# Fitting an antibody to an iron-molybdenum cofactor biosynthesis domain

Our target is a dinitrogenase iron-molybdenum cofactor biosynthesis domain-containing protein from the FCB group of bacteria. The site combines loops and helices, and the binder is an antibody Fv.

The target sequence, possibly one domain of the protein: MKIAIPLVSGKLSSHFGHCDQFGIYEIEENKIVSTKMENPPGHEPGALPKWLKENSVTLVLAGGMGSRAQNLFESFGIHVSIGVPSWTPEEIVKAYLEDKLPIGDNICDH

The starting design: VH: QVQLQESGPGLVKPSQTLSLTCSFSGFSLSTIGMGVGWIRQPSGKGLEWLAHIYGSGSKNYNPSLKSRLTISKDTSKNQVSLKITSVTAADTAVYFCAHDRQEYDTTDYWGQGTLVTVSS VL: DIQMTQSTSSLSASVGDRVTITCRASQSINLYLNWYQQKPGKAVKLLIYYASKLYSGVPSRFSGSGSGTDYTLTISSLQQEDFATYFCQQGFSSLVTFGQGTKLEIK

Predicted structure:
């Protein structure tokens, strides 16, 4: 699986739509097997979820994302978890793999 | 440049169906993450969201009104339609259509609005 | 359902004044808060999105701030053209909701 984390100044951006980089983490057998920092695409509509799908990202860990934006990402097969603290991406991925990542409020349309 | 314009009947009798059309330019519903929303404002009152539709066909309705609302699109004509059944005087309002950016949860361009009066 | 409350429905001010308009959400909306300006006979304009980001073409005298449930719009030096109704809107949940509006009137 590949996890993407929106970053500003080396930490998770609380502003999903405004980040300077994405940290992309490839996970196999509950271990990080690849890491890279990528510049996001331009601001064209739909560019970000399309770009993440092209990078084989299946999960975004974010501070916040509106319900309509989450639905757009899900339509690309990209799951979103929100409420993630503004930590370093290394801290976030480690906590995620240990099942200790604090997750804030979810937007669930049931 | 994004532009939207509403068209509607002006006057509708109670119990009839109100039909509204949004004609737009400067974007296409074939573009992922682009949508059109409908918002209304009764005279001297606040704004009430009614519905959105996106190019994917995904739609959301205001749950207090959803049994009376139908939103649809015609991508080739750059049009979005809203129907409201069984209208009453409470449906008298200015109706706006607006461009919606699904990715950012924002409504960035609005039409001028069209007044619809429900009266005998 | 996320309710948006603008406790002040009408506000009087003079040209040159600093004006603050408040908006409260019934639950945390994680900065997904937009501000709009409405003038009679004109299209509604987006001013601020994501609580604090200035939309393109909006004068820099407009600014937004806040977090969690409490948000503010500030006009640093009121101009004649700023007399309008201002409303907030949350984009956090699938049910879009607006504040009731604050009418800014000339004193």
């Amino acid at each position: 699986m590949k996890i993407a984390i929106p970053l500003v100044s080396g930490k998770l951006s609380s502003h999903f739509g405004h980040c300077d980089q994405f940290g992309i983490y490839e996970i196999e057998e509950n271990k990080i097997v690849s890491t890279k920092m990528e510049n996001p695409p331009g601001h064209e509509p739909g560019a970000l979820p399309k770009w993440l799908k092209e990078n084989s990202v299946t999960l975004v860990l974010a501070g916040g994302m509106g319900s309509r934006a989450q639905n757009l990402f899900e339509s690309f097969g990209i799951h979103v978890s929100i409420g993630v603290p503004s930590w370093t991406p290394e801290e976030i991925v480690k906590a995620y793999l240990e099942d200790k990542l604090p997750i804030g409020d979810n937007i669930c349309d049931h | 440049q994004v532009q939207l314009q509403e068209s509607g009947p002006g006057l509708v009798k109670p119990s009839q169906t109100l039909s509204l059309t949004c004609s737009f330019s400067g974007f296409s519903l074939s573009t992922i993450g682009m949508g059109v929303g409908w918002i209304r404002q009764p005279s001297g009152k606040g704004l009430e969201w009614l519905a959105h539709i996106y190019g994917s066909g995904s739609k959301n309705y205001n749950p207090s009104l959803k049994s009376r609302l139908t939103i649809s699109k015609d991508t080739s004509k750059n049009q979005v339609s809203l129907k409201i059944t069984s209208v009453t005087a409470a449906d008298t309002a200015v109706y706006f259509c607006a461009h919606d950016r699904q990715e950012y949860d924002t409504t960035d361009y609005w039409g001028q609005g069209t007044l619809v009066t429900v009266s005998s | 359902d996320i309710q948006m409350t603008q406790s002040t429905s009408s506000l009087s001010a003079s040209v040159g004044d600093r004006v603050t308009i408040t908006c409260r959400a019934s639950q945390s909306i994680n900065l997904y808060l937009n501000w709009y300006q409405q003038k009679p006979g004109k299209a509604v304009k987006l001013l601020i999105y994501y609580a604090s980001k200035l939309y393109s073409g909006v004068p820099s005298r407009f600014s937004g701030s806040g977090s969690g449930t409490d948000y503010t719009l500030t006009i640093s030096s009121l101009q004649q053209e700023d007399f309008a109704t201002y409303f907030c809107q949350q984009g956090f949940s699938s049910l879009v909701t607006f504040g009731q509006g604050t009418k800014l009137e000339i004193k």

Antibody residues carry H: for the heavy chain or L: for the light, numbered sequentially along each chain. Residues without a prefix are the target's. The site includes loops at Ser14–His18, His43–Gly46 and Gly63–Gly66, and helical residues such as Leu48, Ser67, Arg68 and Leu72.

Every structure and outcome here is a model's prediction, not an experimental finding. Each trial mutates the best design so far, the incumbent. We start with an antibody that cannot be placed reliably on the target.

## The antibody's binding loops

Trial 1 makes L:Phe92Lys in CDR-L3, and predicted affinity is about the same, so the incumbent stays. An aromatic ring becomes a flexible, positive side chain, but neither design has a dependable pose to interpret.

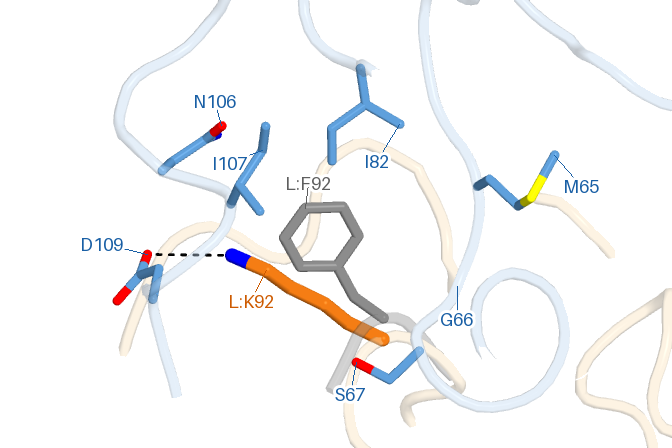
L:Phe92Lys near Met65, Ser67 and Ile82, with the old side chain gray, the new one orange and target residues blue. The close-ups each come from a single predicted structure, whose polar contacts are dashed; a bond that most other predictions lack is treated as absent in the text.

With H:Gln102Glu in CDR-H3, trial 2 decreases predicted affinity. The mutation keeps the shape while turning a neutral amide into a negative carboxylate. Without a reliable pose, we cannot trace the loss to a contact.

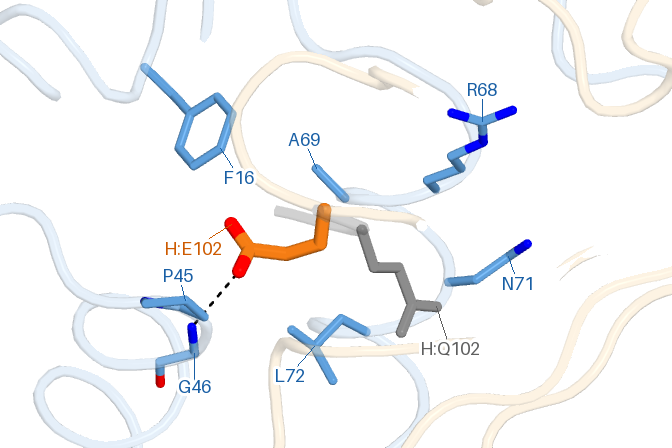
H:Gln102Glu with Arg68, Ala69 and Leu72.

Trial 3 pairs H:Gly33Leu in CDR-H1 with L:Leu31Ile in CDR-L1, and predicted affinity decreases. One adds bulk and the other moves a branch toward the backbone. Placement remains uncertain, leaving the cause open.

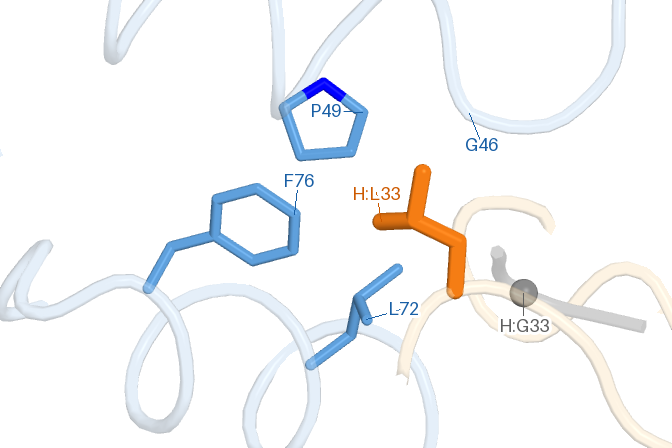
H:Gly33Leu with Gly46, Pro49, Leu72 and Phe76.

## The target loops around His18 and Gly64

Trial 4 combines H:Tyr104Leu in CDR-H3 with L:Lys53Leu in CDR-L2. Predicted affinity holds level. H:Leu104 grazes His15 and L:Leu53 rests against His18, but these contacts are not enough to displace the starting design.

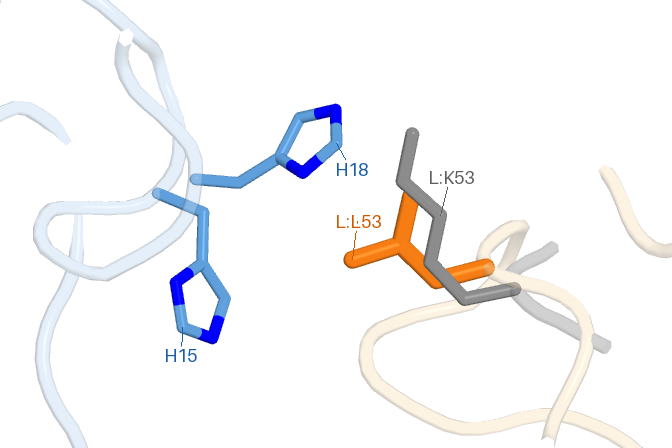
L:Lys53Leu beside His15 and His18.

In trial 5, L:Asn30Ser in CDR-L1 leaves predicted affinity essentially unchanged. The shorter polar side chain only brushes Gly64, and the mutation is dropped.

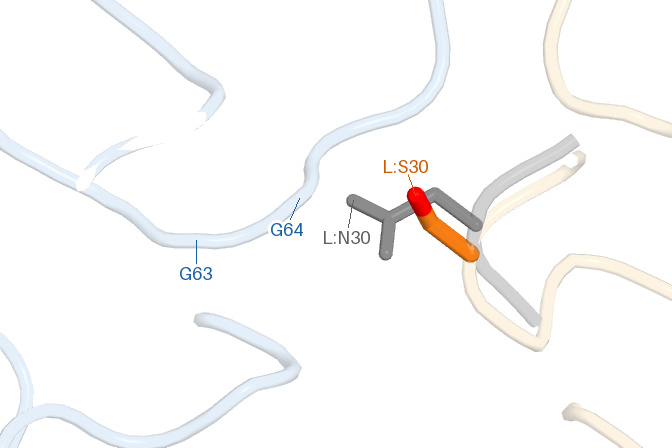
L:Asn30Ser beside Gly63 and Gly64.

Trial 6 introduces H:Thr31Arg in CDR-H1 and L:Tyr50Arg in CDR-L2, and predicted affinity decreases. These long, positive side chains may be hard to accommodate, though there is no trustworthy pose to check.

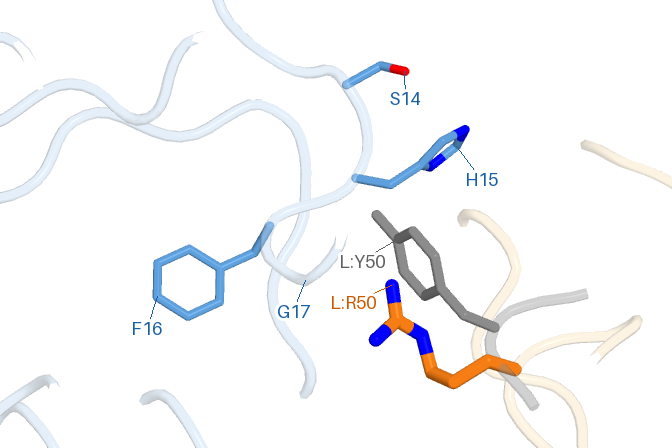
L:Tyr50Arg with Ser14, His15, Phe16 and Gly17.

Trial 7 joins L:Lys53Thr to L:Phe92Lys, with no real change in predicted affinity. L:Thr53 lies against His18, and L:Lys92 hydrogen-bonds to Ser67 through its backbone, which does not require lysine's charge. The starting design is still the incumbent.

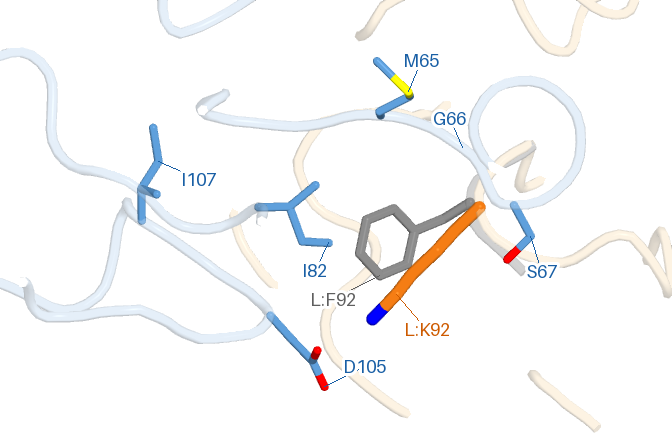
L:Phe92Lys with Gly66, Ser67, Ile82 and Ile107.

Trial 8 makes L:Tyr32His in CDR-L1 together with L:Lys53Val. The modelled interface improves, and both are carried forward. L:His32 sits against Gly64, Met65 and Gly66, hydrogen-bonding to the backbone of Met65 and Gly66, while L:Val53 meets His18. Glycines leave their backbone accessible, which plausibly suits a smaller polar ring, but we cannot divide the credit between the mutations.

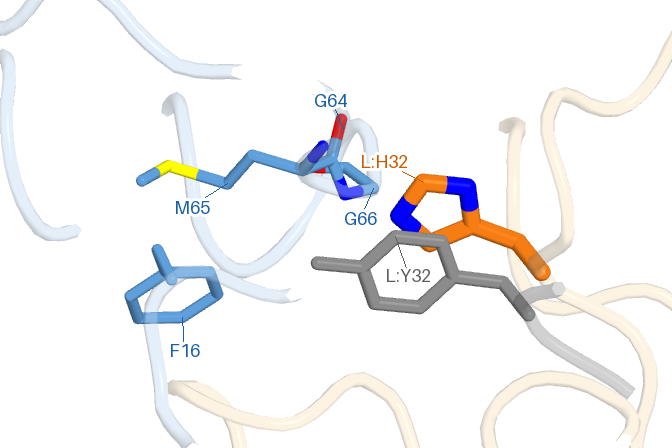
L:Tyr32His with Phe16, Gly64, Met65 and Gly66.

For trial 9, take H:Tyr104Val and, in CDR-L3, L:Gly91Glu. Predicted affinity decreases. In the incumbent, H:Tyr104 leans on His15 and L:Gly91 skims Gly66, Ser67 and Arg68. The mutant loses its reliable pose, perhaps because the ring is gone, or because glutamate crowds a close approach.

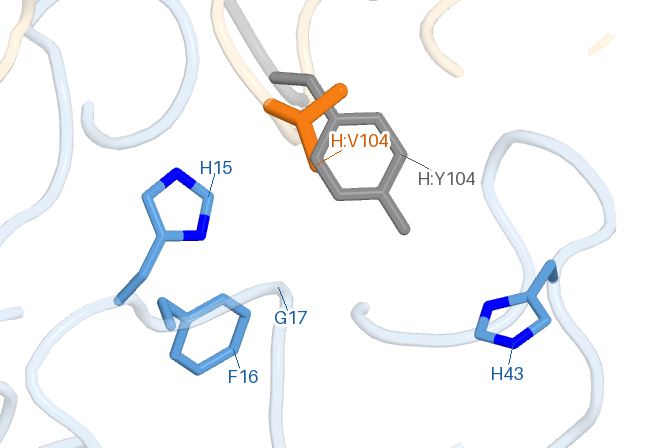
H:Tyr104Val with His15, Phe16 and His43.

Trial 10 changes CDR-L1 with L:Asn30Val and L:His32Ser. Predicted affinity increases greatly, giving us a new incumbent. L:Val30 trades asparagine's hydrogen bond to the Gly63 backbone for light contact with Gly63–Met65, Ile82 and Gly83. L:Ser32 retains only the bond to the Gly66 backbone.

Now look at a neighbour: L:Tyr50 gains contact with Met65 and its own bond to the Gly66 backbone. The pair may let the light chain settle more favorably, though neither mutation is tested alone.

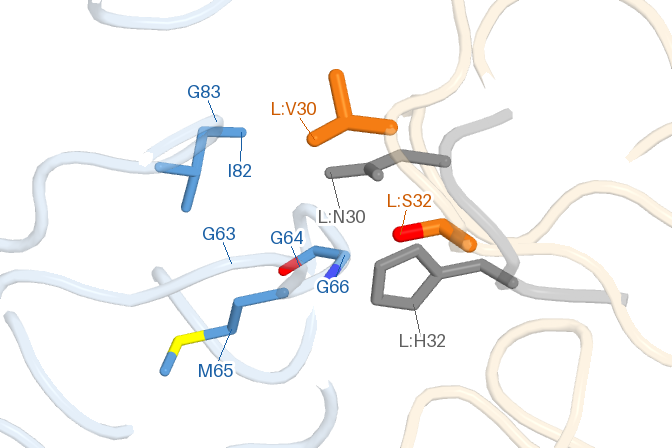
L:His32Ser and L:Asn30Val with Gly63–Gly66, Ile82 and Gly83.

## The surfaces around Gly46 and Ser67

Trial 11 is H:Glu103Gln in CDR-H3, and the modelled interface deteriorates. Glutamate bonds to the Gly46 backbone and lies against Leu72. Glutamine keeps that bond but shifts to Phe16 and Leu48, bonding to the latter's backbone. H:Arg101 replaces H:Thr31 against Pro45, and H:Tyr104 bonds to His43. The added contacts do not explain the decline; the lost negative charge might.

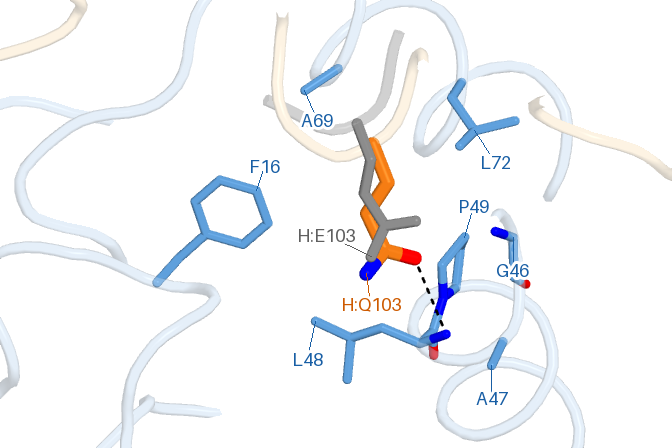
H:Glu103Gln with Phe16, Gly46, Leu48 and Leu72.

With L:Phe92Leu in trial 12, predicted affinity hardly moves, and the incumbent stays. Leucine keeps the bond between its backbone and that of Ser67 but gives up the ring's contacts with Ile82 and Ile107. L:Val30 closes on Gly64, while L:Tyr50 loses its Met65 and Gly66 contacts and L:Val53 leaves His15. The ring appears dispensable.

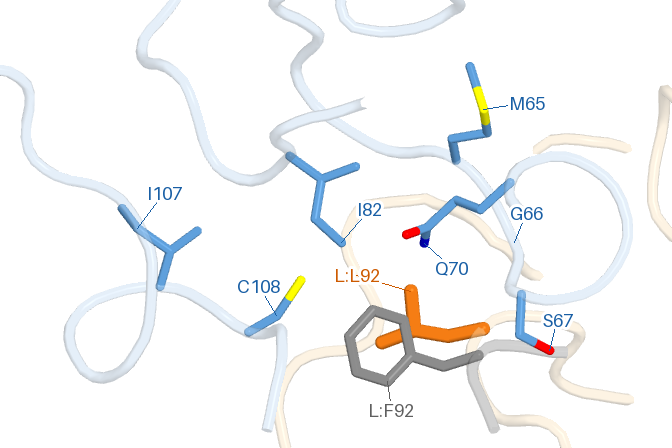
L:Phe92Leu with Ser67, Ile82 and Ile107.

Trial 13 makes L:Phe92Ala. Predicted affinity increases, and alanine joins the incumbent. It only grazes Ser67, giving up phenylalanine's packing and backbone bonds, and L:Ser94 also releases Ser67. In exchange, H:Asp105 and the backbone of L:Gly91 bond to the Ser67 backbone, and H:Ile32 reaches Gly46. A very small side chain may allow a seating that leucine and lysine do not.

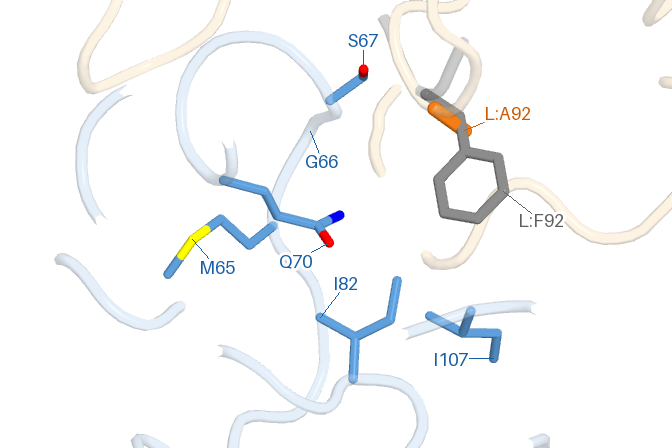
L:Phe92Ala with Gly66, Ser67, Ile82 and Ile107.

## The heavy chain and the Arg68 helix

Trial 14 combines H:Tyr54Trp in CDR-H2 with H:Gln102Tyr, and the modelled interface deteriorates sharply. H:Trp54 engages Arg68 and Leu72, where tyrosine scarcely reaches Arg68. H:Tyr102 abandons glutamine's bonds to the Arg68 and Ala69 backbone for a largely hydrophobic patch including Phe16, Leu48 and Phe73. Meanwhile H:Glu103 loses Gly46 and Leu72, and H:Asp105 loses its bond to the Arg68 backbone. Broader packing apparently cannot repay the disrupted hydrogen bonds.

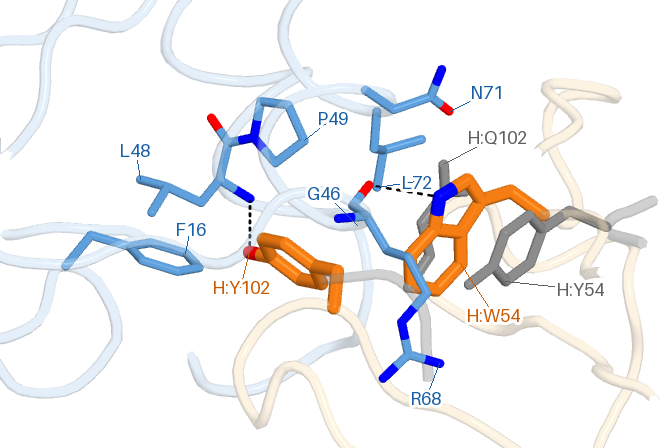
H:Gln102Tyr and H:Tyr54Trp with Phe16, Leu48, Arg68 and Leu72.

In trial 15, H:Gln102Ile alone brings a large decrease in predicted affinity. Isoleucine preserves the packing against Arg68 and Leu72 and the backbone bond with Ala69, but its side chain cannot bond to the Arg68 backbone. H:Glu103 leaves Leu72 and H:Asp105 releases Ser67, although H:Arg101 gains His43 and Pro45. Glutamine's amide probably matters as a well-placed hydrogen-bond donor, which would also fit the glutamate result in trial 2.

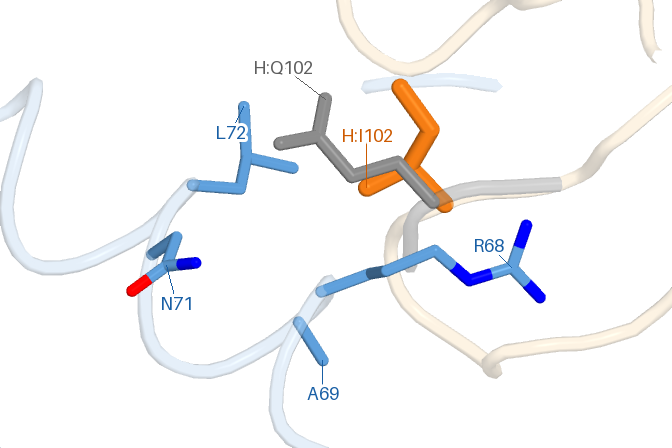
H:Gln102Ile with Arg68, Ala69, Asn71 and Leu72.

Trial 16 pairs H:Asp105Phe in CDR-H3 with the framework mutation L:Tyr49Thr. Predicted affinity decreases steeply, and the pose becomes uncertain. In the incumbent, H:Asp105 forms a salt bridge with Arg68 and bonds to the backbone of Ser67, Arg68 and Ala69, whereas L:Tyr49 merely brushes His15 and His18. Losing the carboxylate is the likelier cause, though it is not isolated.

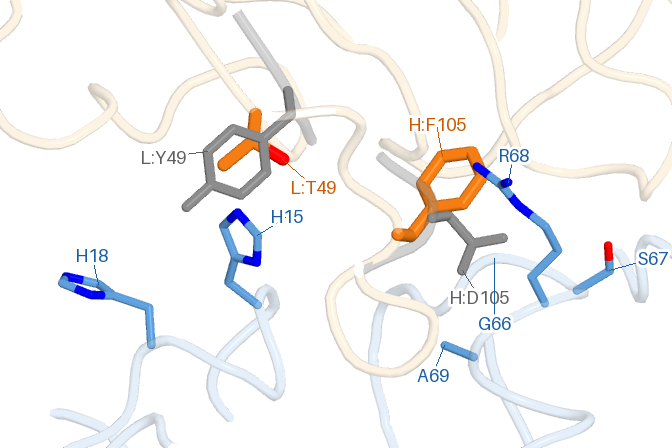
H:Asp105Phe and L:Tyr49Thr with His15, His18 and Gly66–Ala69.

Trial 17 makes H:Ile32Ser in CDR-H1 and H:Asp105Gly, and the modelled interface deteriorates severely. Serine keeps Phe76 but loses Gly46. Glycine retains only a faint touch on Arg68, and L:Gly91 loses its bond with Ser67. New contacts from H:Tyr54 to Arg68 do not compensate. Again suspicion falls on the missing aspartate, and again another mutation may share the blame.

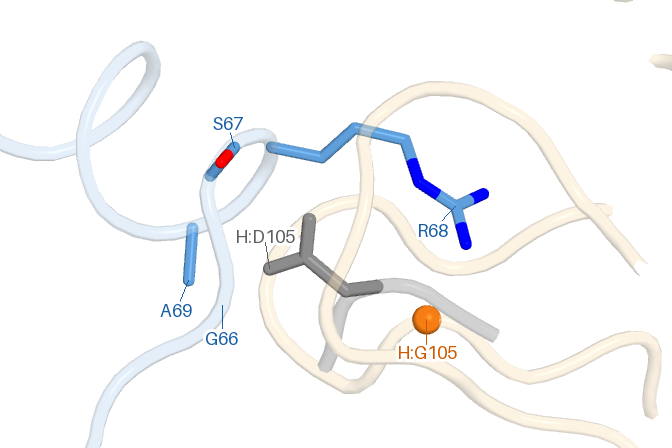
H:Asp105Gly with Gly66, Ser67, Arg68 and Ala69.

Trial 18, H:Glu103Asp, leaves predicted affinity about level, so glutamate stays. The shorter acid keeps the Gly46 backbone bond but loses Leu72. H:Tyr54 and H:Arg101 gain contacts as H:Thr31, H:Ile32 and H:Asp105 give some up. Set beside the glutamine result, this suggests that charge matters more than length here.

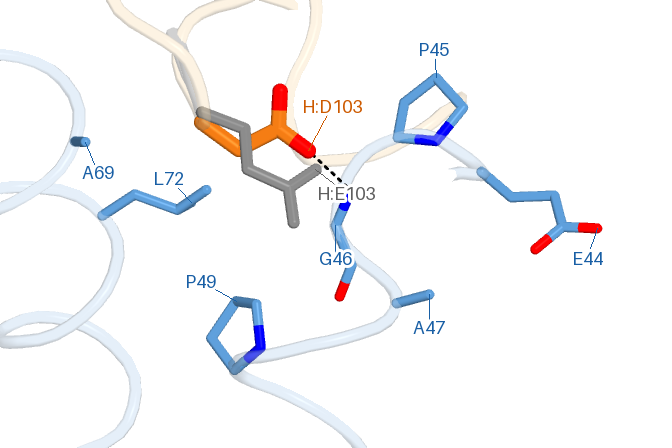
H:Glu103Asp with Pro45, Gly46 and Leu72.

## The whole interface

The best design overall comes from trial 13. Relative to the start, it carries L:Asn30Val, L:Tyr32Ser, L:Lys53Val and L:Phe92Ala, with far higher predicted affinity and a confidently modelled interface.

Its sequence: VH: QVQLQESGPGLVKPSQTLSLTCSFSGFSLSTIGMGVGWIRQPSGKGLEWLAHIYGSGSKNYNPSLKSRLTISKDTSKNQVSLKITSVTAADTAVYFCAHDRQEYDTTDYWGQGTLVTVSS VL: DIQMTQSTSSLSASVGDRVTITCRASQSIVLSLNWYQQKPGKAVKLLIYYASVLYSGVPSRFSGSGSGTDYTLTISSLQQEDFATYFCQQGASSLVTFGQGTKLEIK

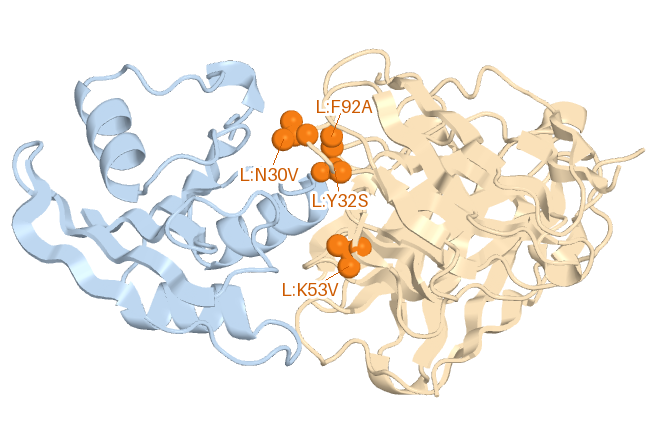
The final complex, with the target pale blue, the antibody pale orange and side chains that differ from the start as orange spheres.

So what does this target want? The predictions favor polar groups that meet its backbone from Gly66 to Ala69, with acids around Arg68. That means aspartate at H:105, supported by the salt bridge from H:Asp100, and glutamine at H:102. Either acid serves at H:103, facing Gly46.

On the light chain, they favor alanine at L:92 beside the backbone bond from L:Gly91. Serine at L:32 and valines at L:30 and L:53 also fit, though they arrive only in combinations. Packing surrounds this polar centre: L:Tyr50 against His15, Phe16 and Met65, H:Tyr104 against Phe16, and CDR-H1 against Pro45, Gly46 and Phe76.

The predictions argue against neutralizing H:103, removing the acid at H:105, or exchanging the amide at H:102 for hydrophobic bulk, even when the replacement touches more of the target.